# A nanobody against the UPF0235 protein THC_0056

The target is THC_0056, a UPF0235 family protein from Thermodesulfobacteriota.

Target sequence: MLLKVKVKPSSGRDEILVFKEPDYMEISLRAKPENNEANLALCKFLARVFEKSVDAIKIIQGKTSKRKVLSIEGLTEAELKERFSR

The binder is a nanobody (VHH) of 126 residues. Numbering is sequential along each chain and follows no antibody scheme.

Starting sequence: QVQLVESGGGLVQAGGSLRLSCAASGNIKDDYDAGWYRQTPGSQRELVATIEIRAGSSAGNTNYVDSVKGRFTISGDNAKNTVYLQMSSLKPEDTAVYYCNLLGEEIGSDTLKMYWGQGTQVTVSS

This is the structural model for those sequences.
């Protein structure tokens, strides 16, 4: 699926701040969103959260932007709703 | 409501040029990311190019898929909320429906949304 992500800087920890159905998240990262280290950190964080391989998560748009679109293989909107909505 | 309207598609011979336009209208903040995708029958949409549009700024960061680097140029006119794709040295494999894409927030919202146009056909004959 495609997931829209807005990345915010964090001083403390990587976390999901907001989920809005069907396919939007706000995520805080300790790394700055505009560099390659932040992109890898984002993919690793989401791979852990979604229980997917890091290879299943690709940034298809916004590699230098706080606004990102990720392709996540094996994830569905129904799974997101079940896990992150009431 | 944010709306995207593409124009400038058509039939062109290989080696030719086309300029696609995407006019955004509606209640969108003037800080957004935009791009062009393309799709052939039986395939998923693929990214072609992106541009980061920032309020009151010069041209933002651009990115291209390798197959179009040096041939396509994405640009924006922030005052008109319009994004362009200048396509040169067109090849038959560039034949696709081209979709404008906008990733941004509506005025009064902080929710990121992705908007799509209806698409414009580009056909490159050999």
């Amino acid at each position: 699926m495609l997931l829209k992500v807005k990345v915010k800087p964090s001083s403390g920890r990587d976390e999901i701040l907001v989920f809005k159905e069907p396919d939007y998240m706000e995520i805080s990262l300790r790394a700055k969103p505009e560099n390659n280290e932040a992109n890898l950190a984002l993919c690793k964080f989401l791979a852990r959260v979604f229980e997917k391989s890091v290879d299943a998560i690709k940034i298809i748009q916004g590699k230098t932007s706080k606004r990102k679109v990720l392709s996540i293989e094996g994830l569905t909107e129904a799974e997101l709703k079940e896990r992150f909505s009431r | 409501q944010v709306q995207l309207v593409e124009s400038g598609g058509g039939l062109v011979q290989a080696g030719g040029s086309l300029r696609l336009s995407c006019a955004a209208s509606g209640n969108i903040k003037d800080d957004y990311d935009a791009g062009w995708y393309r799709q052939t029958p039986g395939s998923q949409r693929e990214l072609v190019a992106t541009i980061e549009i920032r309020a009151g700024s010069s041209a933002g960061n651009t990115n291209y898929v390798d197959s179009v680097k040096g041939r396509f140029t994405i640009s924006g006119d922030n005052a008109k909320n319009t994004v362009y794709l200048q396509m040169s040295s067109l090849k038959p494999e560039d034949t696709a429906v081209y979709y404008c894409n906008l990733l941004g927030e509506e005025i009064g919202s902080d929710t990121l949304k992705m908007y799509w146009g209806q698409g414009t056909q580009v056909t490159v004959s050999s």

The site on the target combines strand residues, including Lys4, Lys6, Tyr24, Ile60, Gln61, Arg67 and Val69, with a loop running from Gly62 to Lys66. It is rich in positive charge, and the nanobody meets it with all three CDRs and part of its framework. All structures and effects on binding described here come from computation, not experiment. Each step makes one or more replacements in the running best and is judged against it.

## CDR1 and CDR3 beside target Arg67

Step 1 makes the CDR1 replacement D33T, which is expected to reduce affinity. Binder Asp33 forms a salt bridge with target Arg67 and a hydrogen bond to Ser65. Threonine gives up both, lying instead against target Gln61 and Gly62, with a backbone hydrogen bond to Gln61. Binder Asp31 also loses its backbone bond to Arg67. In this setting, the new contacts apparently do not repay the weaker hold on the arginine. The starting design remains the running best.

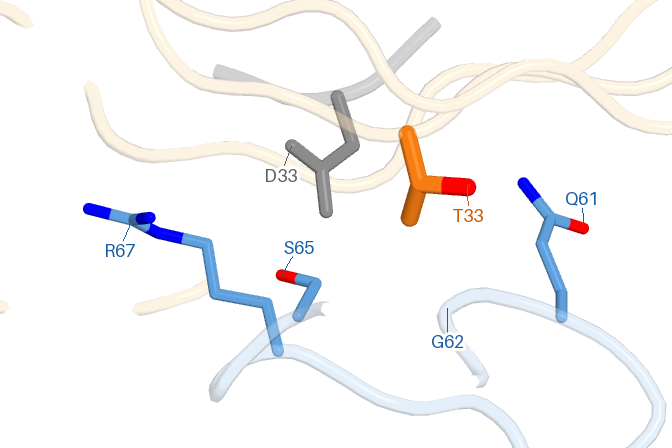
D33T is shown near target Gln61, Gly62, Ser65 and Arg67, with the old side chain in gray, the new one in orange and the target's residues in blue. The close-ups each come from a single predicted structure, whose polar contacts are dashed; a bond that most other predictions lack is treated as absent in the text.

Step 2, L112S in CDR3, is expected to enhance affinity. Binder Leu112 rests against target Tyr24 and Arg67, and serine retains only the tyrosine contact. Nearby, binder Asp110 gains salt bridges to target Lys6 and Lys8 and a backbone hydrogen bond to Lys6. The smaller, polar residue may let CDR3 settle where its acidic side chain can reach the lysines. L112S is carried forward.

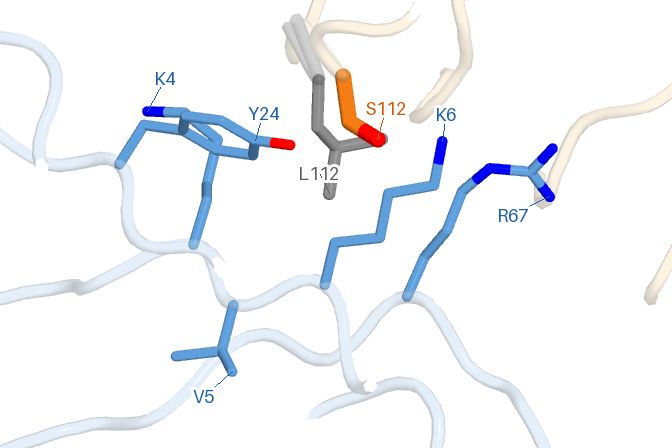
L112S is shown with target Lys4, Val5, Lys6, Tyr24 and Arg67.

Step 3 introduces D33T/A34S in CDR1, and the expected result is enhanced affinity. Binder Thr33 again abandons the aspartate's salt bridge, but now it hydrogen-bonds to target Gln61 through both side chain and backbone, while touching Gly62 and Arg67. Ser34 grazes Gln61, where alanine had no lasting contact. Binder Asp31 gains a salt bridge to target Lys66, and binder Arg54 no longer sits close to the like charge of Arg67.

Since D33T alone fared differently in step 1, its value seems to depend on its surroundings. Ser34, the Ser112 already present, or both could account for the difference. Both new replacements join the running best.

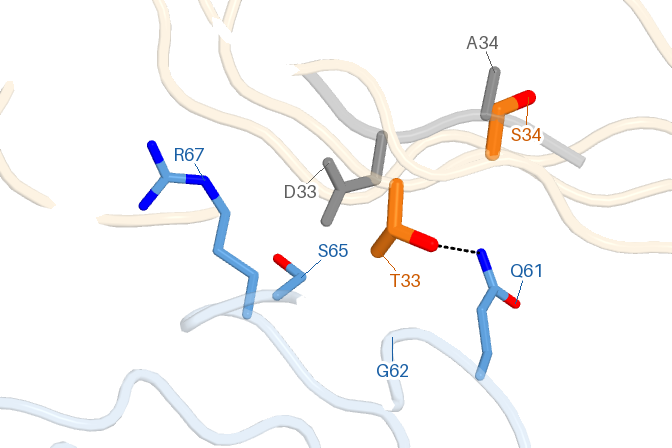
D33T/A34S is shown with target Gln61, Gly62, Ser65 and Arg67.

## The target loop and the flanks of the site

In step 4, the CDR2 replacement E52Q is expected to reduce affinity. Binder Glu52 hydrogen-bonds to the target backbone from Gly62 through Ser65, and to the Thr64 side chain. Glutamine keeps the side-chain bond and some packing but loses the backbone bonds. A carboxylate can accept hydrogen bonds from several backbone NH groups at once, which a neutral amide of similar size does less well. That probably explains the result, and Glu52 stays.

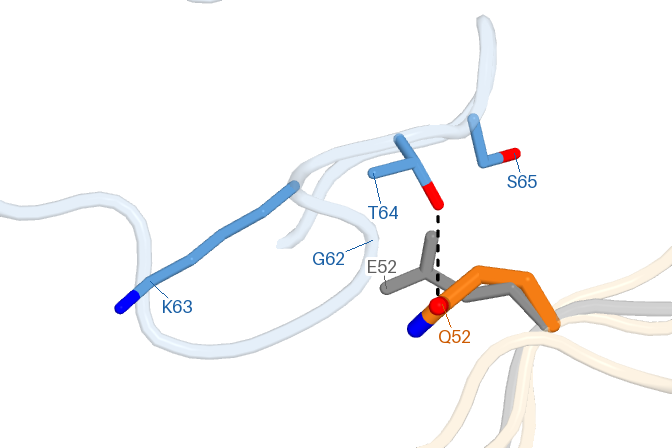
E52Q is shown beside target Gly62, Lys63, Thr64 and Ser65.

A large reduction in affinity is expected from step 5, Y32L in CDR1. Binder Tyr32 only brushes target Arg67, and leucine makes no persistent contact, so direct interactions explain little. The neighbors change more: Thr33 loses its hydrogen bonds to target Gln61 and Asp31 its salt bridge to Lys66, although Asp30 picks up Lys66 and Arg67. The tyrosine may support the shape of CDR1, and it is retained.

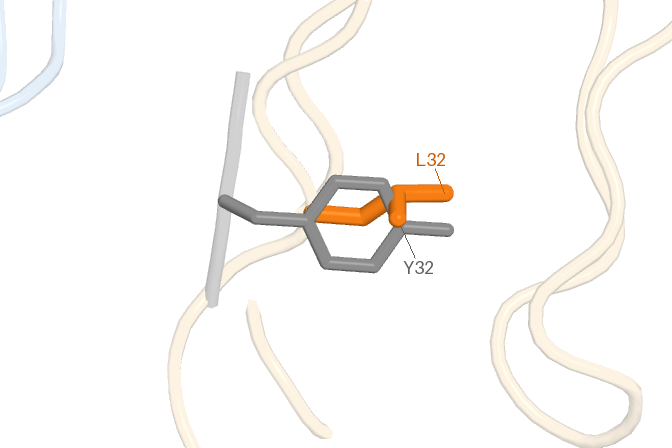
Y32L is shown with the old binder laid onto the new pose, and no target residue is close enough to be drawn.

Step 6 places M114Y in CDR3 and is expected to reduce affinity sharply. Binder Met114 packs against target Lys4 and Val69. Tyrosine keeps Lys4 but trades Val69 for packing and a hydrogen bond with Tyr24. A flexible methionine may fit here better than a rigid ring, though the contacts alone do not account for so large a penalty. The replacement is discarded.

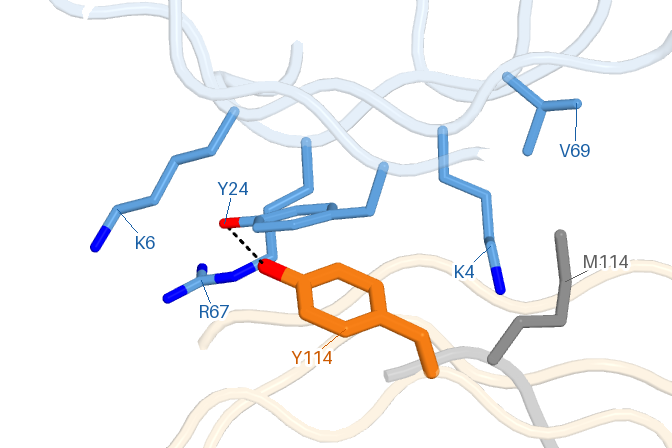
M114Y is shown with target Lys4, Lys6, Tyr24, Arg67 and Val69.

Step 7 combines E52P/M114Y, with a steep fall in affinity expected. Proline has no side-chain hydrogen-bond acceptor, and binder position 52 loses its hold on the target loop entirely. This time Tyr114 touches target Lys4 and Val69 as methionine does, so loss of the valine contact cannot be a general explanation for the tyrosine variants. Because M114Y is costly by itself, the proline's share is uncertain. Neither is kept.

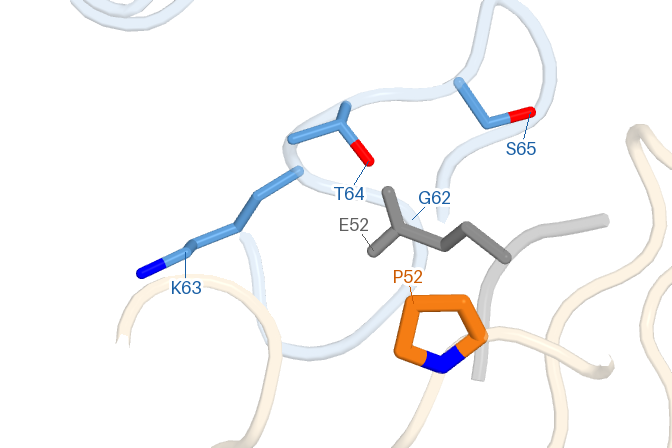
E52P is shown beside target Gly62, Lys63, Thr64 and Ser65.

## Target Gln61 and its surroundings

For step 8, T33D/S34M in CDR1, affinity is expected to drop greatly. No reliable bound arrangement emerges, so new contacts cannot be assigned. The pair removes the binder threonine that bonds to target Gln61 and puts a long side chain next door. Earlier designs accommodate Asp33 beside Ala34, which casts suspicion on the bulk of Met34 without isolating it. The running best is unchanged.

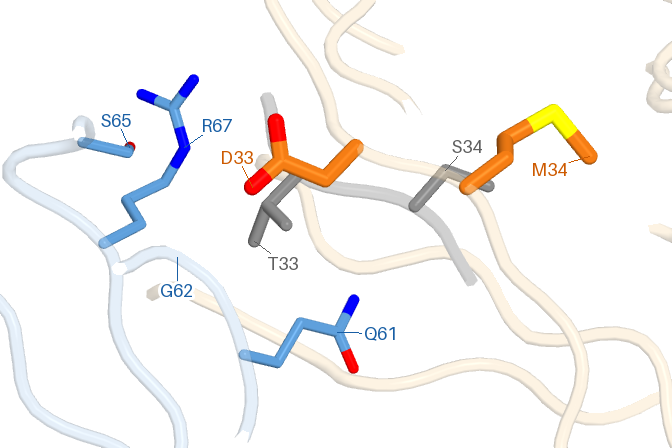
T33D/S34M is shown with target Gln61, Gly62, Ser65 and Arg67.

Step 9 pairs T33I in CDR1 with R54P in CDR2 and is expected to reduce affinity. Binder Ile33 packs against target Gln61, Gly62, Ser65 and Arg67, but the hydrogen bonds to Gln61 disappear. Pro54 loses the bond that arginine makes to the backbone of target Thr64. Either loss could matter, and extra packing elsewhere does not appear to compensate. Both replacements are dropped.

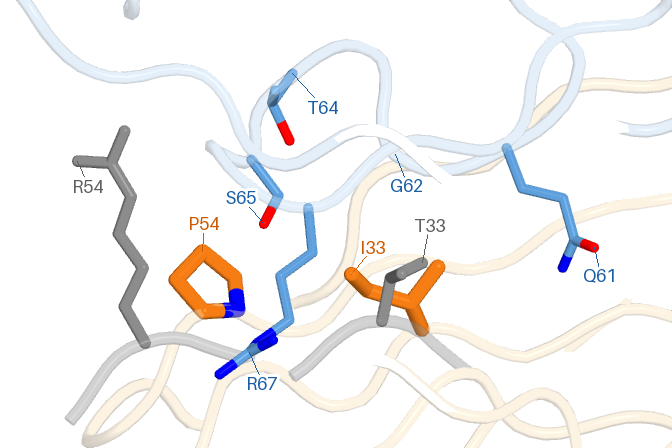
T33I/R54P is shown with target Gln61, Gly62, Thr64, Ser65 and Arg67.

Reduced affinity is also expected in step 10, which joins T33V in CDR1 to G104F in CDR3. Valine resembles threonine in shape but lacks the hydroxyl. It preserves the packing at binder position 33 and loses that residue's hydrogen bonds to target Gln61. Phe104, like the glycine, makes only glancing contact with target Arg67, and binder Asp110 loses its backbone bond to Lys6. The result is consistent with a useful hydroxyl at 33, but the added ring could also disturb CDR3. Neither is adopted.

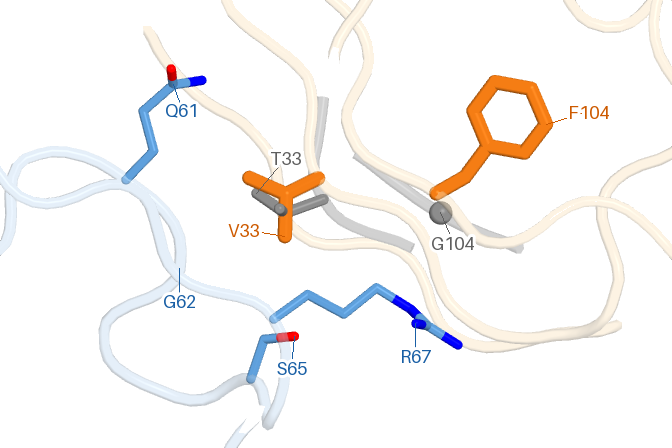
T33V/G104F is shown with target Gln61, Gly62, Ser65 and Arg67.

Step 11, E52F/R54K in CDR2, is expected to lower affinity. Binder Phe52 touches target Ser65 but cannot reproduce the glutamate's hydrogen bonds. Lys54 preserves the positive charge of arginine without its bond to the target Thr64 backbone. The two changes together probably loosen the grip on the loop, and both are set aside.

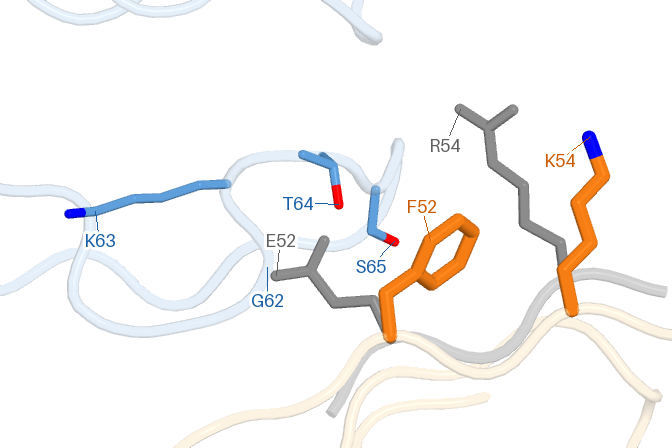
E52F/R54K is shown beside target Gly62, Lys63, Thr64 and Ser65.

With T50L in CDR2, step 12 is expected to reduce affinity severely. Binder Thr50 lies against target Gln61, whereas the leucine variant has no dependable modelled pose. A larger, nonpolar side chain may crowd the glutamine and its hydrogen-bonding partners. Thr50 remains.

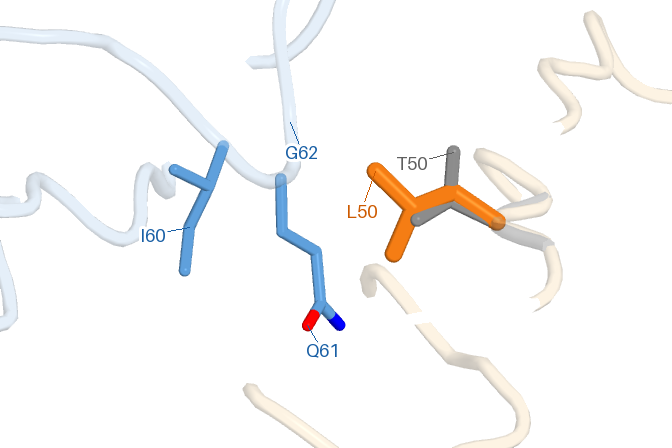
The T50L variant is laid onto the earlier design's pose, with target Ile60, Gln61 and Gly62.

Step 13 tests N101R in CDR3, and a major loss of affinity is expected. Binder Asn101 hydrogen-bonds to target Gln61, but with arginine the complex cannot be placed with confidence. Arginine is much longer and brings positive charge to an already basic surface, so both crowding and repulsion are plausible causes. Asn101 is retained.

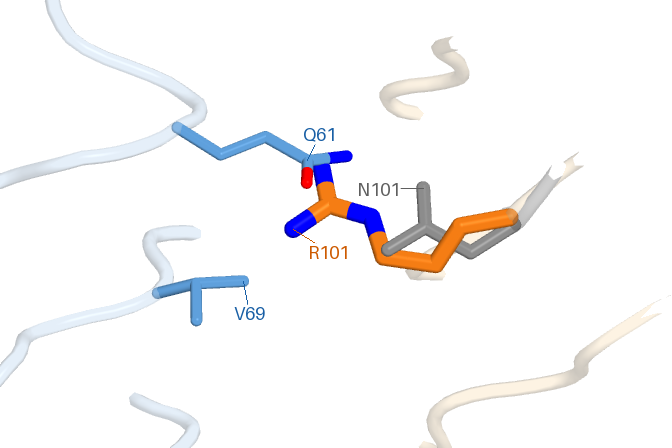
The N101R variant is laid onto the earlier design's pose, with target Gln61 and Val69.

## Across the target's strands and loop

Step 14 makes the CDR3 replacements G104E/E105D, which are expected to reduce affinity greatly. Binder Asp105 keeps the glutamate's salt bridges to target Lys6 and Arg67, while Glu104 hardly engages Arg67. Elsewhere, binder Leu103 loses contact with target Lys4, and Asp31 with Lys66. These changes leave the size of the effect unexplained, although the loop may need glycine's backbone freedom. Extra negative charge evidently does not guarantee a better fit to a basic site. The pair is not kept.

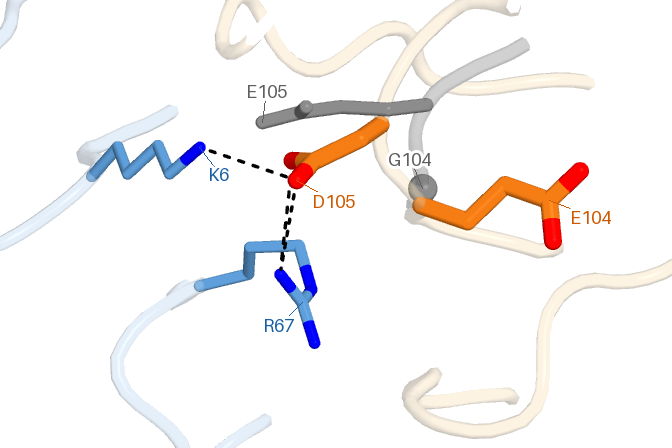
G104E/E105D is shown with target Lys6 and Arg67.

In step 15, G35N in CDR1 is expected to weaken binding substantially. Binder Gly35 makes only light contact with target Gln61, and the asparagine variant yields no trustworthy pose. Glycine may be valuable because its lack of a side chain leaves room for the glutamine. It stays in place.

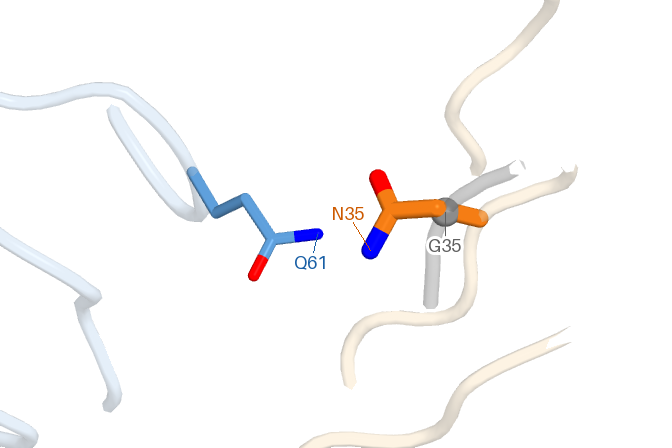
G35N is shown beside target Gln61.

Step 16 combines E52D in CDR2 with L103F in CDR3 and is expected to enhance affinity. Binder Asp52 preserves the carboxylate on a shorter side chain. It still bonds to the backbone of target Lys63 and Thr64 and to the Thr64 side chain, while binder Thr33 gains a bond to the Gly62 backbone. Phe103 keeps the leucine's contacts with target Lys4, Arg67 and Lys68 and extends to Val5 and Tyr24.

An aromatic ring suits a surface made of a tyrosine and the long hydrocarbon stems of basic residues. That broader packing may contribute, but neither replacement is tested alone. Both enter the running best.

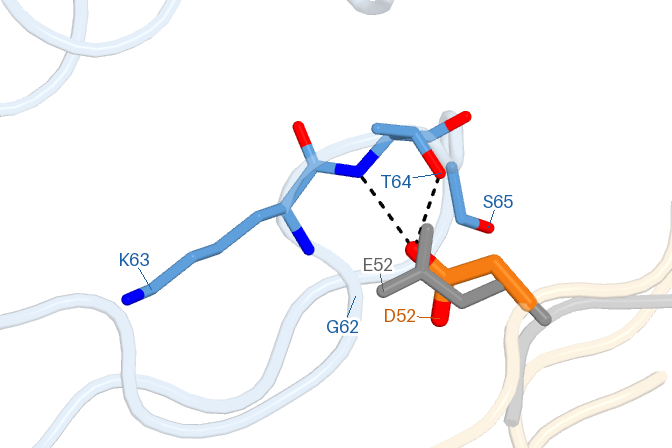
E52D is shown beside target Gly62, Lys63, Thr64 and Ser65.

Step 17, D52M/F103K in CDR2 and CDR3, is expected to cut affinity drastically. The variant has no convincing bound pose. Methionine removes the binder carboxylate that holds the target loop, and lysine puts a positive charge where the ring meets target Lys4, Arg67 and Lys68. Either could be disruptive, and both are rejected.

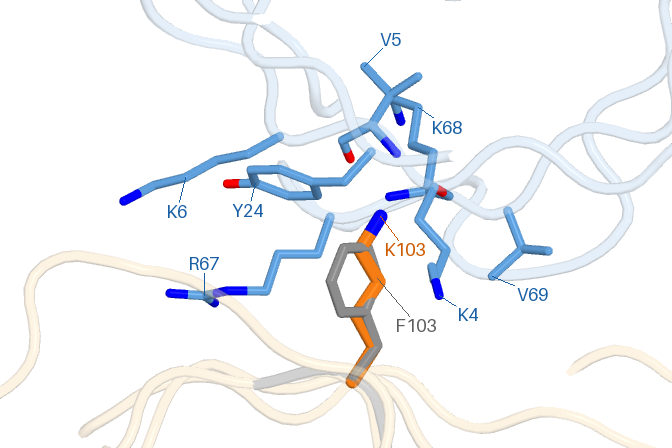
F103K is shown in the variant laid onto the earlier design's pose, with target Lys4, Val5, Lys6, Tyr24, Arg67, Lys68 and Val69.

Step 18 introduces S34P in CDR1 and F103I in CDR3, with much lower affinity expected. Binder Ile103 keeps target Lys4 and Arg67 but exchanges Val5, Tyr24 and Lys68 for Gln61 and Val69. Pro34 skims Gln61 much as serine does, yet binder Thr33 loses hydrogen bonds to Gln61 and Gly62, and Asp31 its backbone bond to Arg67. Proline may distort CDR1 while isoleucine alters the packing, but their effects cannot be separated. Neither is carried forward.

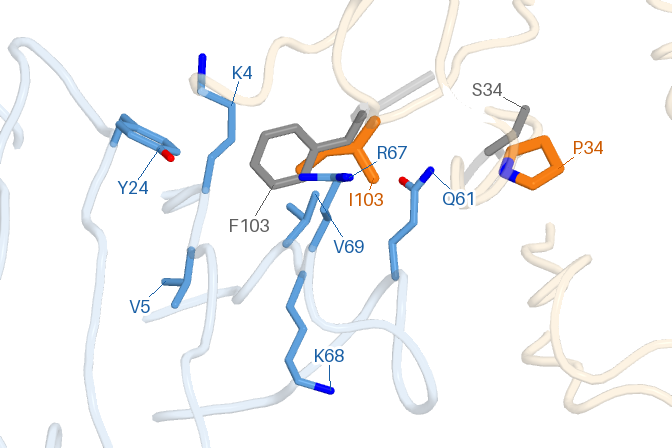
S34P/F103I is shown with target Lys4, Val5, Tyr24, Gln61, Arg67, Lys68 and Val69.

## The complete interface

The best design overall is that of step 16, carrying D33T/A34S/E52D/L103F/L112S. Its interface is modelled with confidence, and its predicted affinity is far higher than that of the starting nanobody.

Final sequence: QVQLVESGGGLVQAGGSLRLSCAASGNIKDDYTSGWYRQTPGSQRELVATIDIRAGSSAGNTNYVDSVKGRFTISGDNAKNTVYLQMSSLKPEDTAVYYCNLFGEEIGSDTSKMYWGQGTQVTVSS

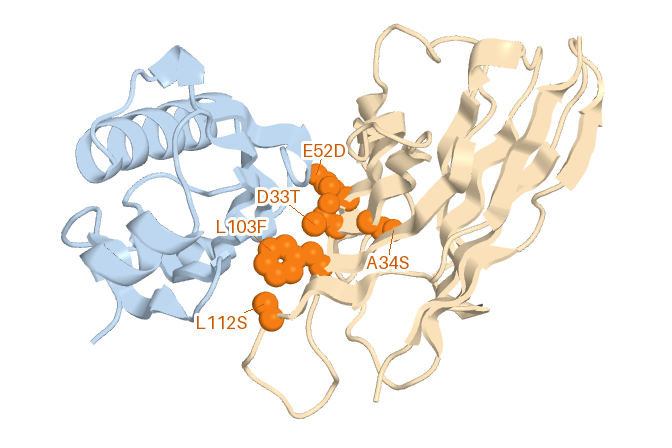
The final complex is shown with the target in pale blue, the binder in pale orange and the side chains that differ from the start as orange spheres.

Around target Gln61, the predictions favor compact binder residues and well-placed hydrogen bonds. Thr33, framework Tyr37 and Asn101 supply the bonds, with Ser34, Gly35 and Thr50 close by. Threonine at 33 is favored in the company of Ser34 and Ser112. The adjoining target loop is best served by a carboxylate at binder position 52 that accepts bonds from its backbone.

On the basic surface, the predictions favor acidic residues at specific places: binder Asp31 facing target Lys66 and Arg67, and Glu105 facing Lys6 and Arg67. Between the charges, they favor aromatic Phe103 across target Lys4, Val5, Tyr24, Arg67 and Lys68, with flexible Met114 against Lys4 and small, polar Ser112 beside Tyr24.

The predictions argue against added bulk near target Gln61, a neutral residue at binder position 52, tyrosine at 114 and new positive charge at 101 or 103, though the evidence at 103 comes from a paired change. They also favor leaving binder Tyr32, Gly35 and probably Gly104 alone, since residues that scarcely meet the target may still position those that do.